A two-helix minibinder against a chitin-binding type-3 domain-containing protein

The starting design is a 63-residue minibinder, two helices joined by a short loop, lying against a mostly helical face of its target, a chitin-binding type-3 domain-containing protein.

Target: MDMIKLAAEMRTALQYFVTTLDAETQLDKMLEIPSMFPAYEVGKAYKVKDVISYGVNSVGDPQLYQVLQDHTSAAEWTPDTATSLYKAIGVTEGGYPVWVQPLGASDAYNTGDIVSHNGTLYISTMDGNVWSPETYPAGWEVYAE

Starting design: MTERERAELAREYIEEFRDFAEPLLRLAERDPGMRERFESWARMALELADLIARELAEREAAQ

A model of the two together, with the target as the first chain:
Amino acid sequence: MDMIKLAAEMRTALQYFVTTLDAETQLDKMLEIPSMFPAYEVGKAYKVKDVISYGVNSVGDPQLYQVLQDHTSAAEWTPDTATSLYKAIGVTEGGYPVWVQPLGASDAYNTGDIVSHNGTLYISTMDGNVWSPETYPAGWEVYAE
Amino acid sequence: MTERERAELAREYIEEFRDFAEPLLRLAERDPGMRERFESWARMALELADLIARELAEREAAQ
Repeated sequence: MDMIKLAAEMRTALQYFVTTLDAETQLDKMLEIPSMFPAYEVGKAYKVKDVISYGVNSVGDPQLYQVLQDHTSAAEWTPDTATSLYKAIGVTEGGYPVWVQPLGASDAYNTGDIVSHNGTLYISTMDGNVWSPETYPAGWEVYAE
Repeated sequence: MTERERAELAREYIEEFRDFAEPLLRLAERDPGMRERFESWARMALELADLIARELAEREAAQ
């Protein structure tokens, strides 16, 4: 059995799973698994509501975008600039990522990271911050832009 | 593909599948309607990582 070929086929099957998630009702779940979403590709036919990753956000996570119109992608129209074709999701209008529960130390927030939680911006006061502003308020300060 | 390149790719897949399973299990705890599907996919990813790791170890031992 060719385990490398099997691994590639299984990765494709796992990516198909994320197409069943809906950004309007399951965004919090999507933001916990951003690495499972396919990366932006040039020359690919995209459909409305497709979700892809392109680049990283201000806290180091993959930045997700939702496709706004059926189209075939082109190199000059990247997700971060072509706002008629793609909408950044999991960020505020000011560009701050929504707080997402970290799995542990590897995806924890660090001092100076700014996130939105329940409509309020917070800045982390500690490295290795795996807590929400409600659970551990001392790890966060309200941030005024 | 060389044996060295194959081993490097196998290690990347092992890490990737193990990294996928943990958030799926956490999502399963929070979504009863999707729990069995999230757990099944997490289990499948972990089992595949283990199979690749055993094959890699066997090939390296034969060297």

The binder's first helix runs from the target's Asp2 and Ile4, past Arg11 and Leu14, to Glu32 and a loop spanning Gln101 to Leu103. Its second helix covers the target's Met3, Leu6, Met10 and Phe17. The structures here are computed, and so is every effect on binding; nothing has been measured. Each step alters the best design so far, the reference, and is judged against it.

We begin with Y13K, E22K, R26Q and D31L, and predicted binding goes down sharply. In the reference, the binder's Tyr13 lies over the target's Ile4, Ala7, Ala8 and Arg11, and Glu22 touches the target's Leu103. The binder's Arg26 and Asp31 form salt bridges with the target's Glu32 and Lys29. The variant cannot be placed reliably, and either the missing ring or the altered charges could be responsible.

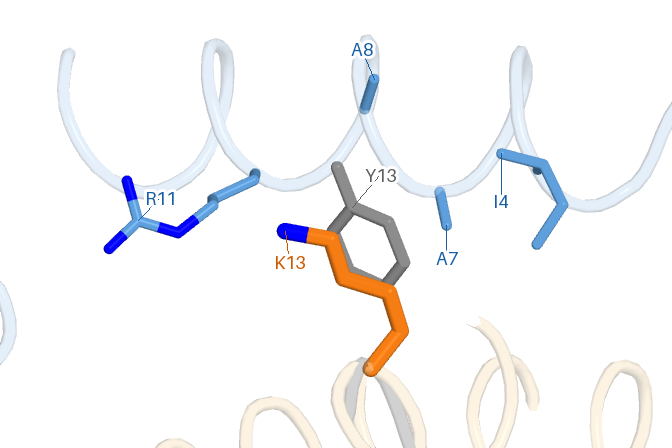
Y13K overlaid on the earlier pose near the target's Ile4, Ala7, Ala8 and Arg11, with the old side chain gray, the new one orange and target residues blue. The close-ups each come from a single predicted structure, whose polar contacts are dashed; only those that persist from model to model count as bonds in the text.

Y13L alone is likely a large setback. Again no dependable pose emerges. Leucine is hydrophobic too, so I infer that the shallow patch at the target's Ala7 and Ala8 needs something more, perhaps tyrosine's broad ring or its hydroxyl.

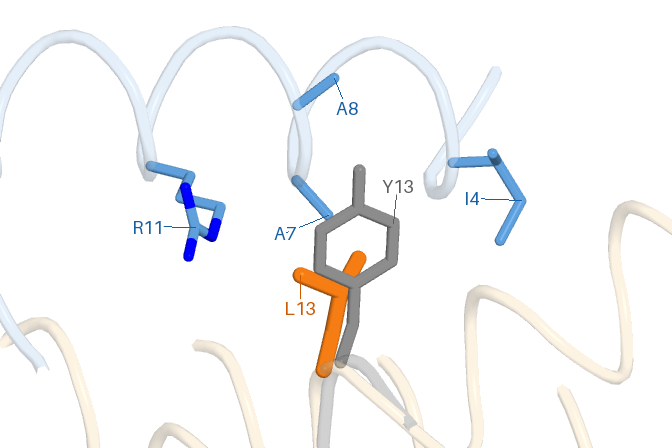
Y13L overlaid on the earlier pose, with the target's Ile4, Ala7, Ala8 and Arg11.

Upon L51E, the complex is predicted to form much more readily, and this variant becomes the reference. Both residues merely graze the target's Met3 from the second helix. Elsewhere the binder's Arg37 gains the target's Phe17 and Trp41 gains Met10, while the binder's own Phe17 loses the target's Leu14. Glutamate may suit a largely exposed position better, but the local contacts do not explain so large a gain.

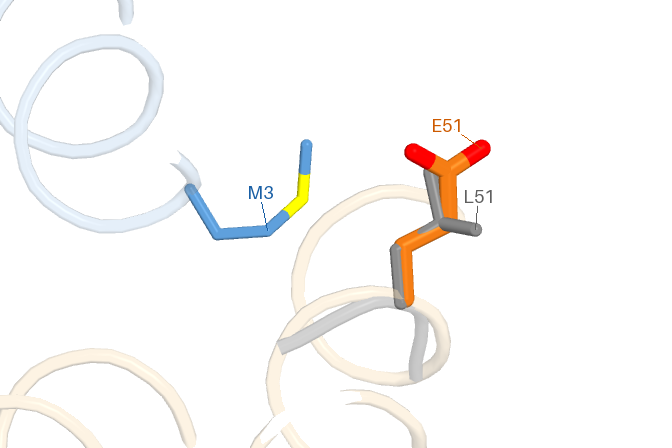
L51E beside the target's Met3.

The computed effect of R6W, L24Y, F38R and W41F is strongly negative. The binder's Arg6 had paired with the target's Asp2, and Leu24 had touched its Met36. On the second helix, Phe38 and Trp41 had shared the target's Phe17, with Trp41 also covering Met10, Ala13 and Leu14. The pose becomes uncertain. Putting a charge and a smaller ring against this hydrophobic patch could be costly, though neither is tested alone.

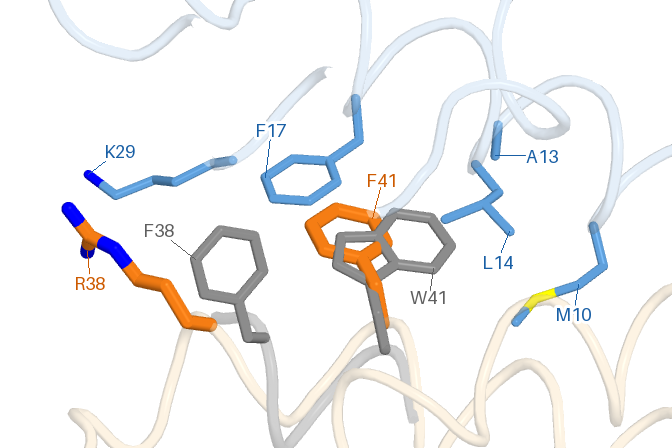
F38R and W41F overlaid on the earlier pose, with the target's Met10, Ala13, Leu14, Phe17 and Lys29.

Under Y13L, now in the Glu51 background, predicted affinity moves steeply downward. Tyrosine here had covered the target's Ile4, Ala7 and Ala8, and leucine again leaves no trustworthy pose. Whatever Glu51 contributes, it does not compensate.

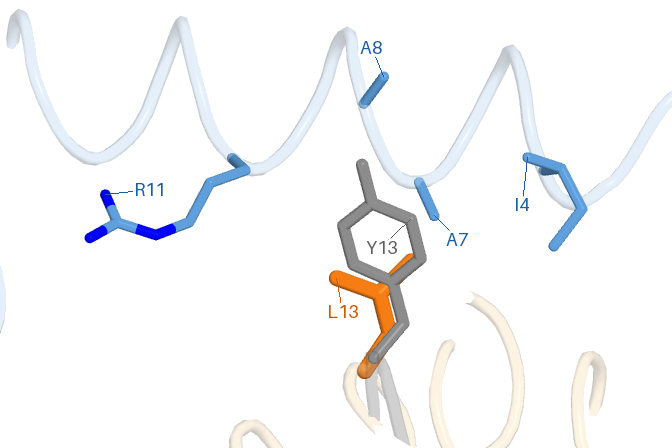
Y13L on the earlier pose, facing the target's Ile4, Ala7, Ala8 and Arg11.

With E22L, P23L, L27A and R30K, modelled binding falls a long way. These sit late in the first helix, where Glu22 and Pro23 had met the target's Leu103, Leu27 had lain on its Lys29, Glu32 and Ile33, and Arg30 had paired with its Glu32. No clear binding mode remains. Alanine probably cannot fill leucine's space, but the blame may be shared.

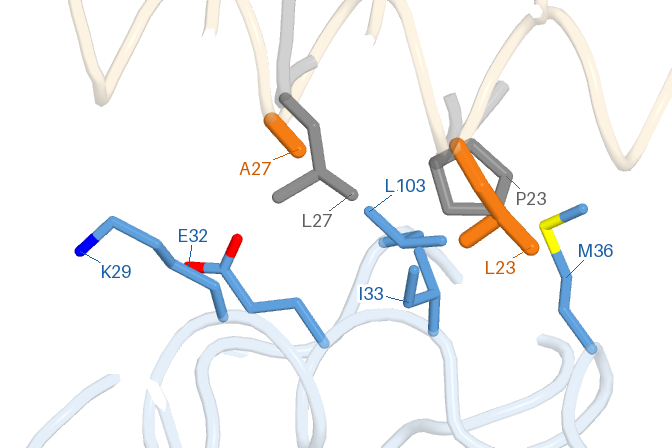
P23L and L27A among the target's Lys29, Glu32, Ile33, Met36 and Leu103.

R30F is likely a major step backward. Phenylalanine cannot supply the arginine's salt bridge to the target's Glu32, and the binder no longer docks convincingly. That suggests the acid needs a positive partner here.

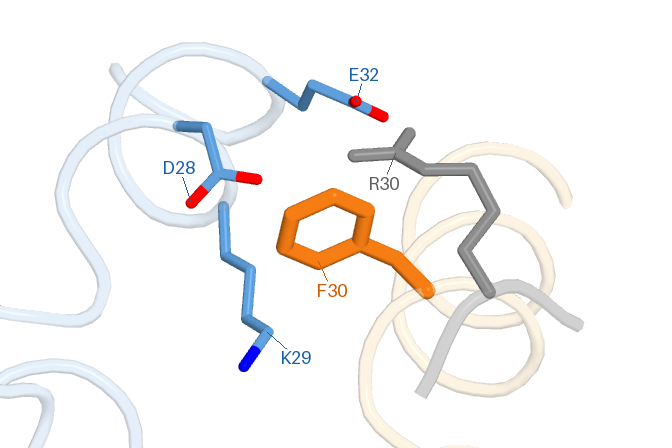
R30F overlaid on the earlier pose, near the target's Asp28, Lys29 and Glu32.

After F17L, R26Q, I52V and E55D, the complex is expected to form far less readily. The binder's Phe17 had rested on the target's Ala7, Met10 and Arg11, and Arg26 had hydrogen-bonded to the target backbone at Gln101 and Pro102. The binder's Ile52 and Glu55 lay by the target's Met3. Every replacement is smaller, but without a reliable pose I cannot say which matters.

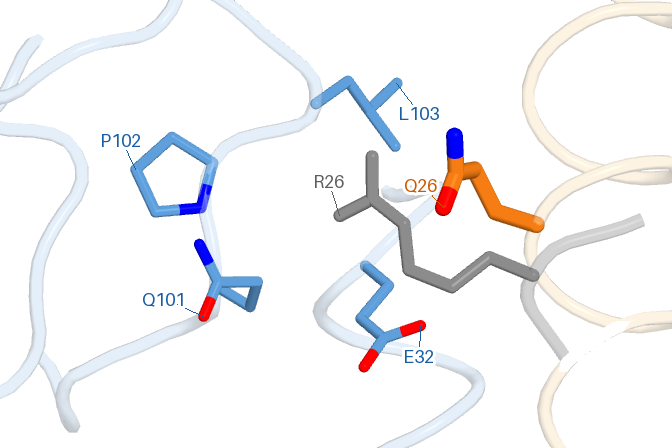
R26Q with the target's Glu32, Gln101, Pro102 and Leu103.

The predicted effect of M34I, R37Y, E51L and E55L is negative. The binder's residue 34 shifts from the target's Phe17 to Lys29, and Tyr37 keeps Phe17 while adding a hydrogen bond to the target's Thr20. The new Leu51 only brushes the target's Leu6, and Leu55 stays on Met3. Contacts elsewhere come and go, the binder's Tyr13 losing the target's Ile4. Undoing L51E may explain the decline, though it is not isolated.

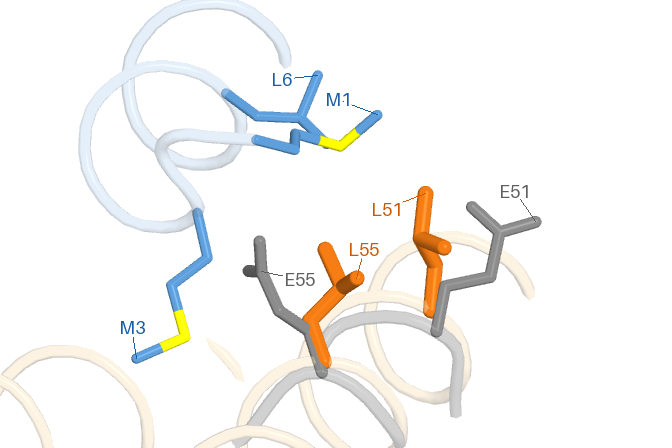
E55L and E51L near the target's Met1, Met3 and Leu6, with the old binder overlaid on the new pose.

Under L9A, Y13F, F38I and M44S, computed affinity drops heavily. The binder's Leu9 and Tyr13 had shared the target's Ile4, while Phe38 met its Phe17 and Met44 its Met10. No pose is convincing. Both helices lose bulk at once, so this does not tell us whether tyrosine's hydroxyl matters.

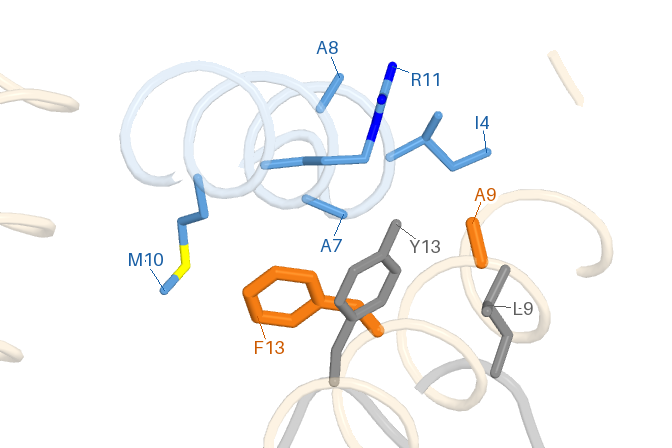
Y13F and L9A with the target's Ile4, Ala7, Ala8, Met10 and Arg11.

For Y13L, F20Y, P23M and R26L, predicted binding goes far down. The binder's Phe20 had packed against the target's Arg11, Leu14 and Met36, Pro23 against Ile33 and Leu103, and Arg26 against the Gln101 loop, whose backbone a leucine side chain cannot hydrogen-bond. The placement is unresolved, but Y13L alone already does that, so we learn little about the others.

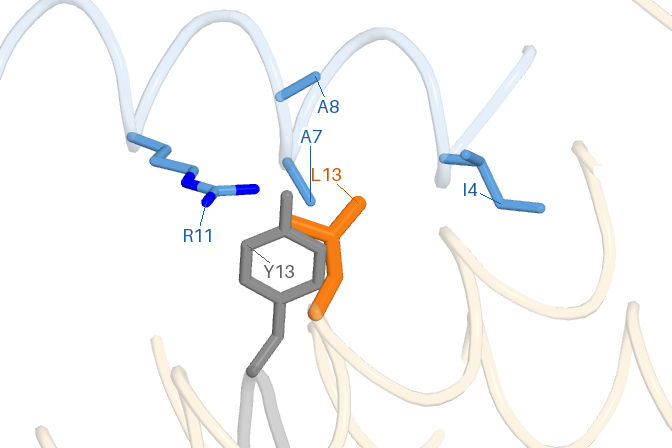
Y13L against the target's Ile4, Ala7, Ala8 and Arg11.

I52V by itself is likely a substantial loss. Valine, like isoleucine, only skims the target's Met3 and Ala7. Farther off, the binder's Phe17 trades the target's Met10 for Leu14, and Phe38 gains Leu21, while Arg26 loses its packing on Gln101 and Met34 leaves the target's Phe17. The missing methyl group may alter how the binder's helices sit together; the direct contacts offer no explanation.

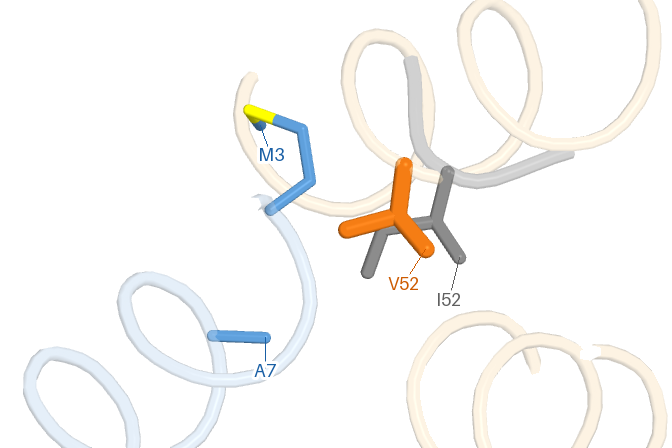
I52V beside the target's Met3 and Ala7.

Upon R26K, the modelled complex forms less readily. Lysine still touches the target's Leu103, but loses the packing on Gln101 and the hydrogen bonds to the backbone of Gln101 and Pro102. Since the charge is preserved, arginine's reach and its broad hydrogen-bonding tip probably make the difference.

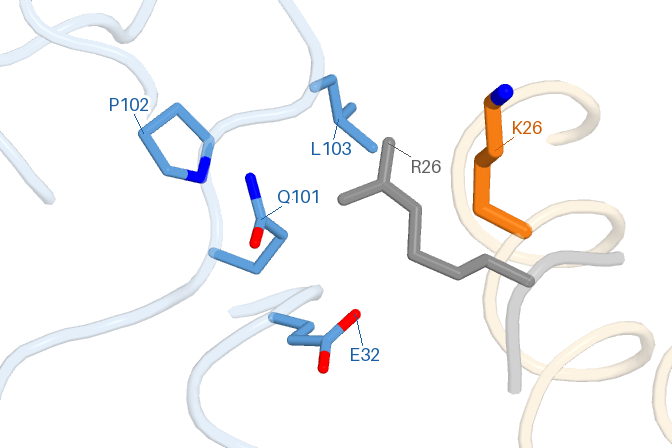
R26K with the target's Glu32, Gln101, Pro102 and Leu103.

The effect of A10W, Y13L, R26S and F38L on predicted binding is severely negative. The binder's Ala10 had only just reached the target's Ile4, so tryptophan adds bulk beside the Tyr13 site. Serine is too short to copy Arg26's loop contacts, and leucine removes a ring from the target's Phe17. No credible pose results, for which Y13L could suffice.

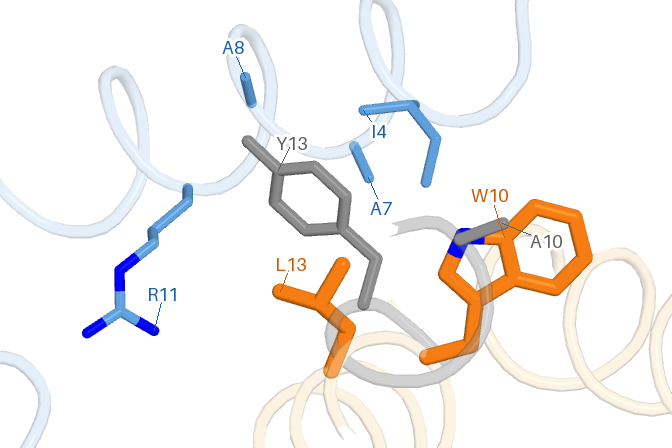
Y13L and A10W near the target's Ile4, Ala7, Ala8 and Arg11.

Under L9K, predicted affinity moves upward, and the change joins Glu51 in the reference. Lysine packs on the target's Ile4 as leucine did, presumably with its hydrocarbon stem while its charge stays in water. The binder's Ile52 now settles on the target's Met3, though Arg26 gives up Leu103 and its hydrogen bond to Pro102. These mixed shifts do not clearly account for the gain.

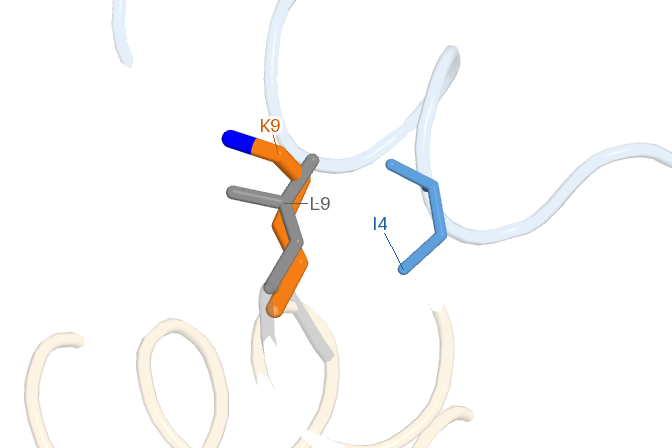
L9K beside the target's Ile4.

With D19E, P23K, R37S and M44R, computed binding goes up, and all four enter the reference. The binder's Lys23 keeps proline's contacts with the target's Ile33 and Leu103 and adds a hydrogen bond to the backbone of Glu32. Glu19 still just brushes the target's Leu103, Ser37 stays on its Phe17, and Arg44 loosens from its Met10. The binder's Arg26 recovers its lost loop contacts and its Phe17 regains the target's Leu14, while Phe20 leaves Arg11. Removing a helical proline is an attractive explanation, but the credit belongs to the group.

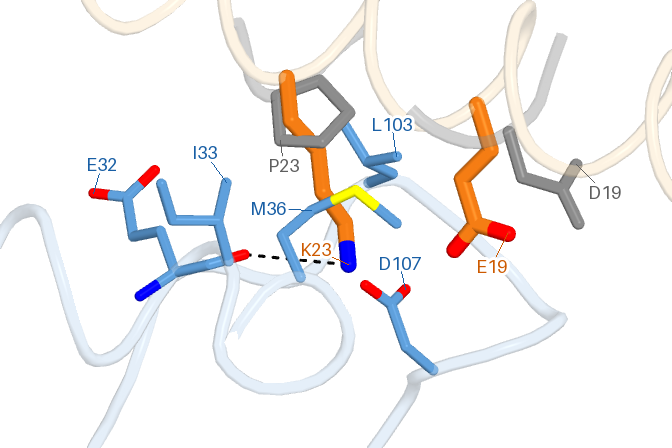
P23K and D19E with the target's Glu32, Ile33, Met36, Leu103 and Asp107.

The set K9M, E16R, L27K and A45L is likely a serious setback. The binder's Lys9 had touched the target's Ile4, and Ala45 had grazed its Met10. Arginine replaces the Glu16 that paired with the target's Arg11, and lysine replaces the Leu27 that packed on its Lys29. The pose is no longer dependable, plausibly because like charges now meet at both places.

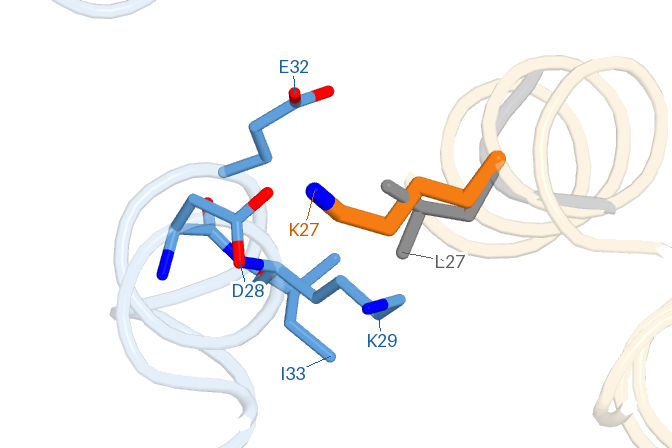
L27K overlaid on the earlier pose, with the target's Asp28, Lys29, Glu32 and Ile33.

Upon E55D, the complex is predicted to form about as readily, and the reference stays. The shorter acid still packs on the target's Met3, so exact length seems unimportant here.

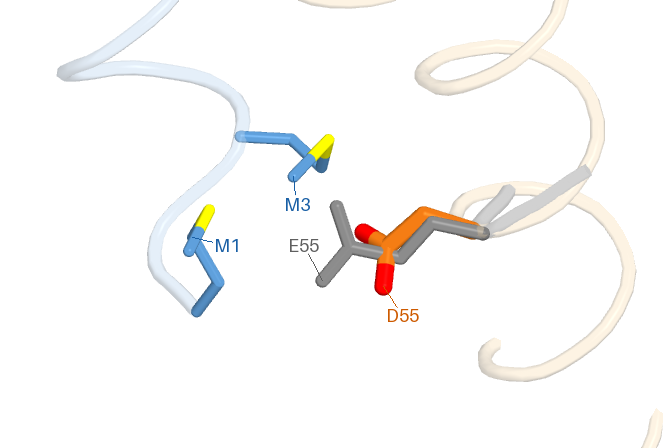
E55D near the target's Met1 and Met3.

The modelled effect of R43N is essentially neutral, and it is not kept. Neither residue makes a steady contact with the target from this spot on the second helix, which probably explains the indifference.

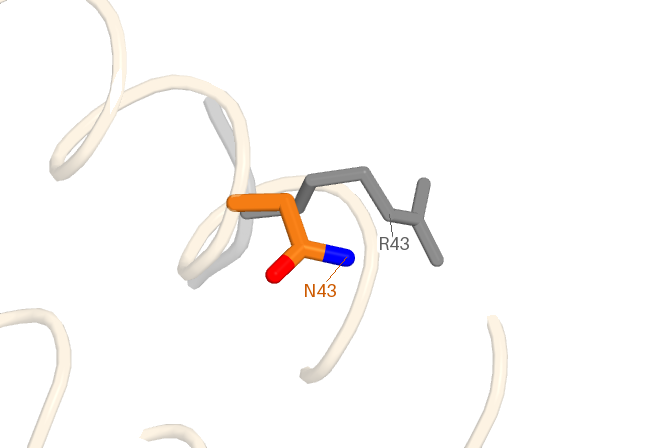
R43N, with no target residue close enough to draw.

The best design therefore carries L9K, D19E, P23K, R37S, M44R and L51E. Its modelled interface is well defined, and it is predicted to bind far better than the start.

Final design: MTERERAEKAREYIEEFREFAEKLLRLAERDPGMRESFESWARRALELADEIARELAEREAAQ

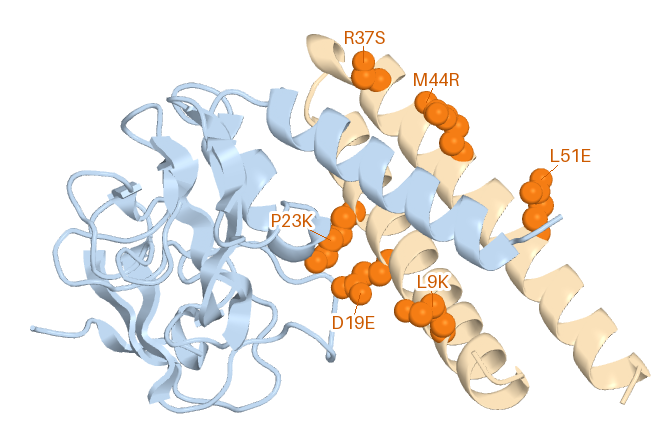
The final complex, with the target pale blue, the binder pale orange and side chains that differ from the start as orange spheres.

For this target, the predictions favor an aromatic center with matched charges around it. The binder's Tyr13 should stay over the target's Ile4, Ala7 and Ala8. The binder's Phe17, Phe20, Phe38 and Trp41 cover the hydrophobic stretch from the target's Met10 to Phe17, though none was varied alone. Arginine is favored at binder position 26 for the target's loop backbone, and at 30 for its Glu32. The binder's Glu16 and Asp31 answer the target's Arg11 and Lys29, on less direct evidence.

At the binder's margins, the models prefer lysine at 9 and glutamate at 51 to leucine, accept lysine at 23 alongside other changes, and tolerate Asp55 and Asn43. They argue against leucine at 13, lysine at 26, phenylalanine at 30 and valine at 52, and probably against setting positive charges opposite the target's own.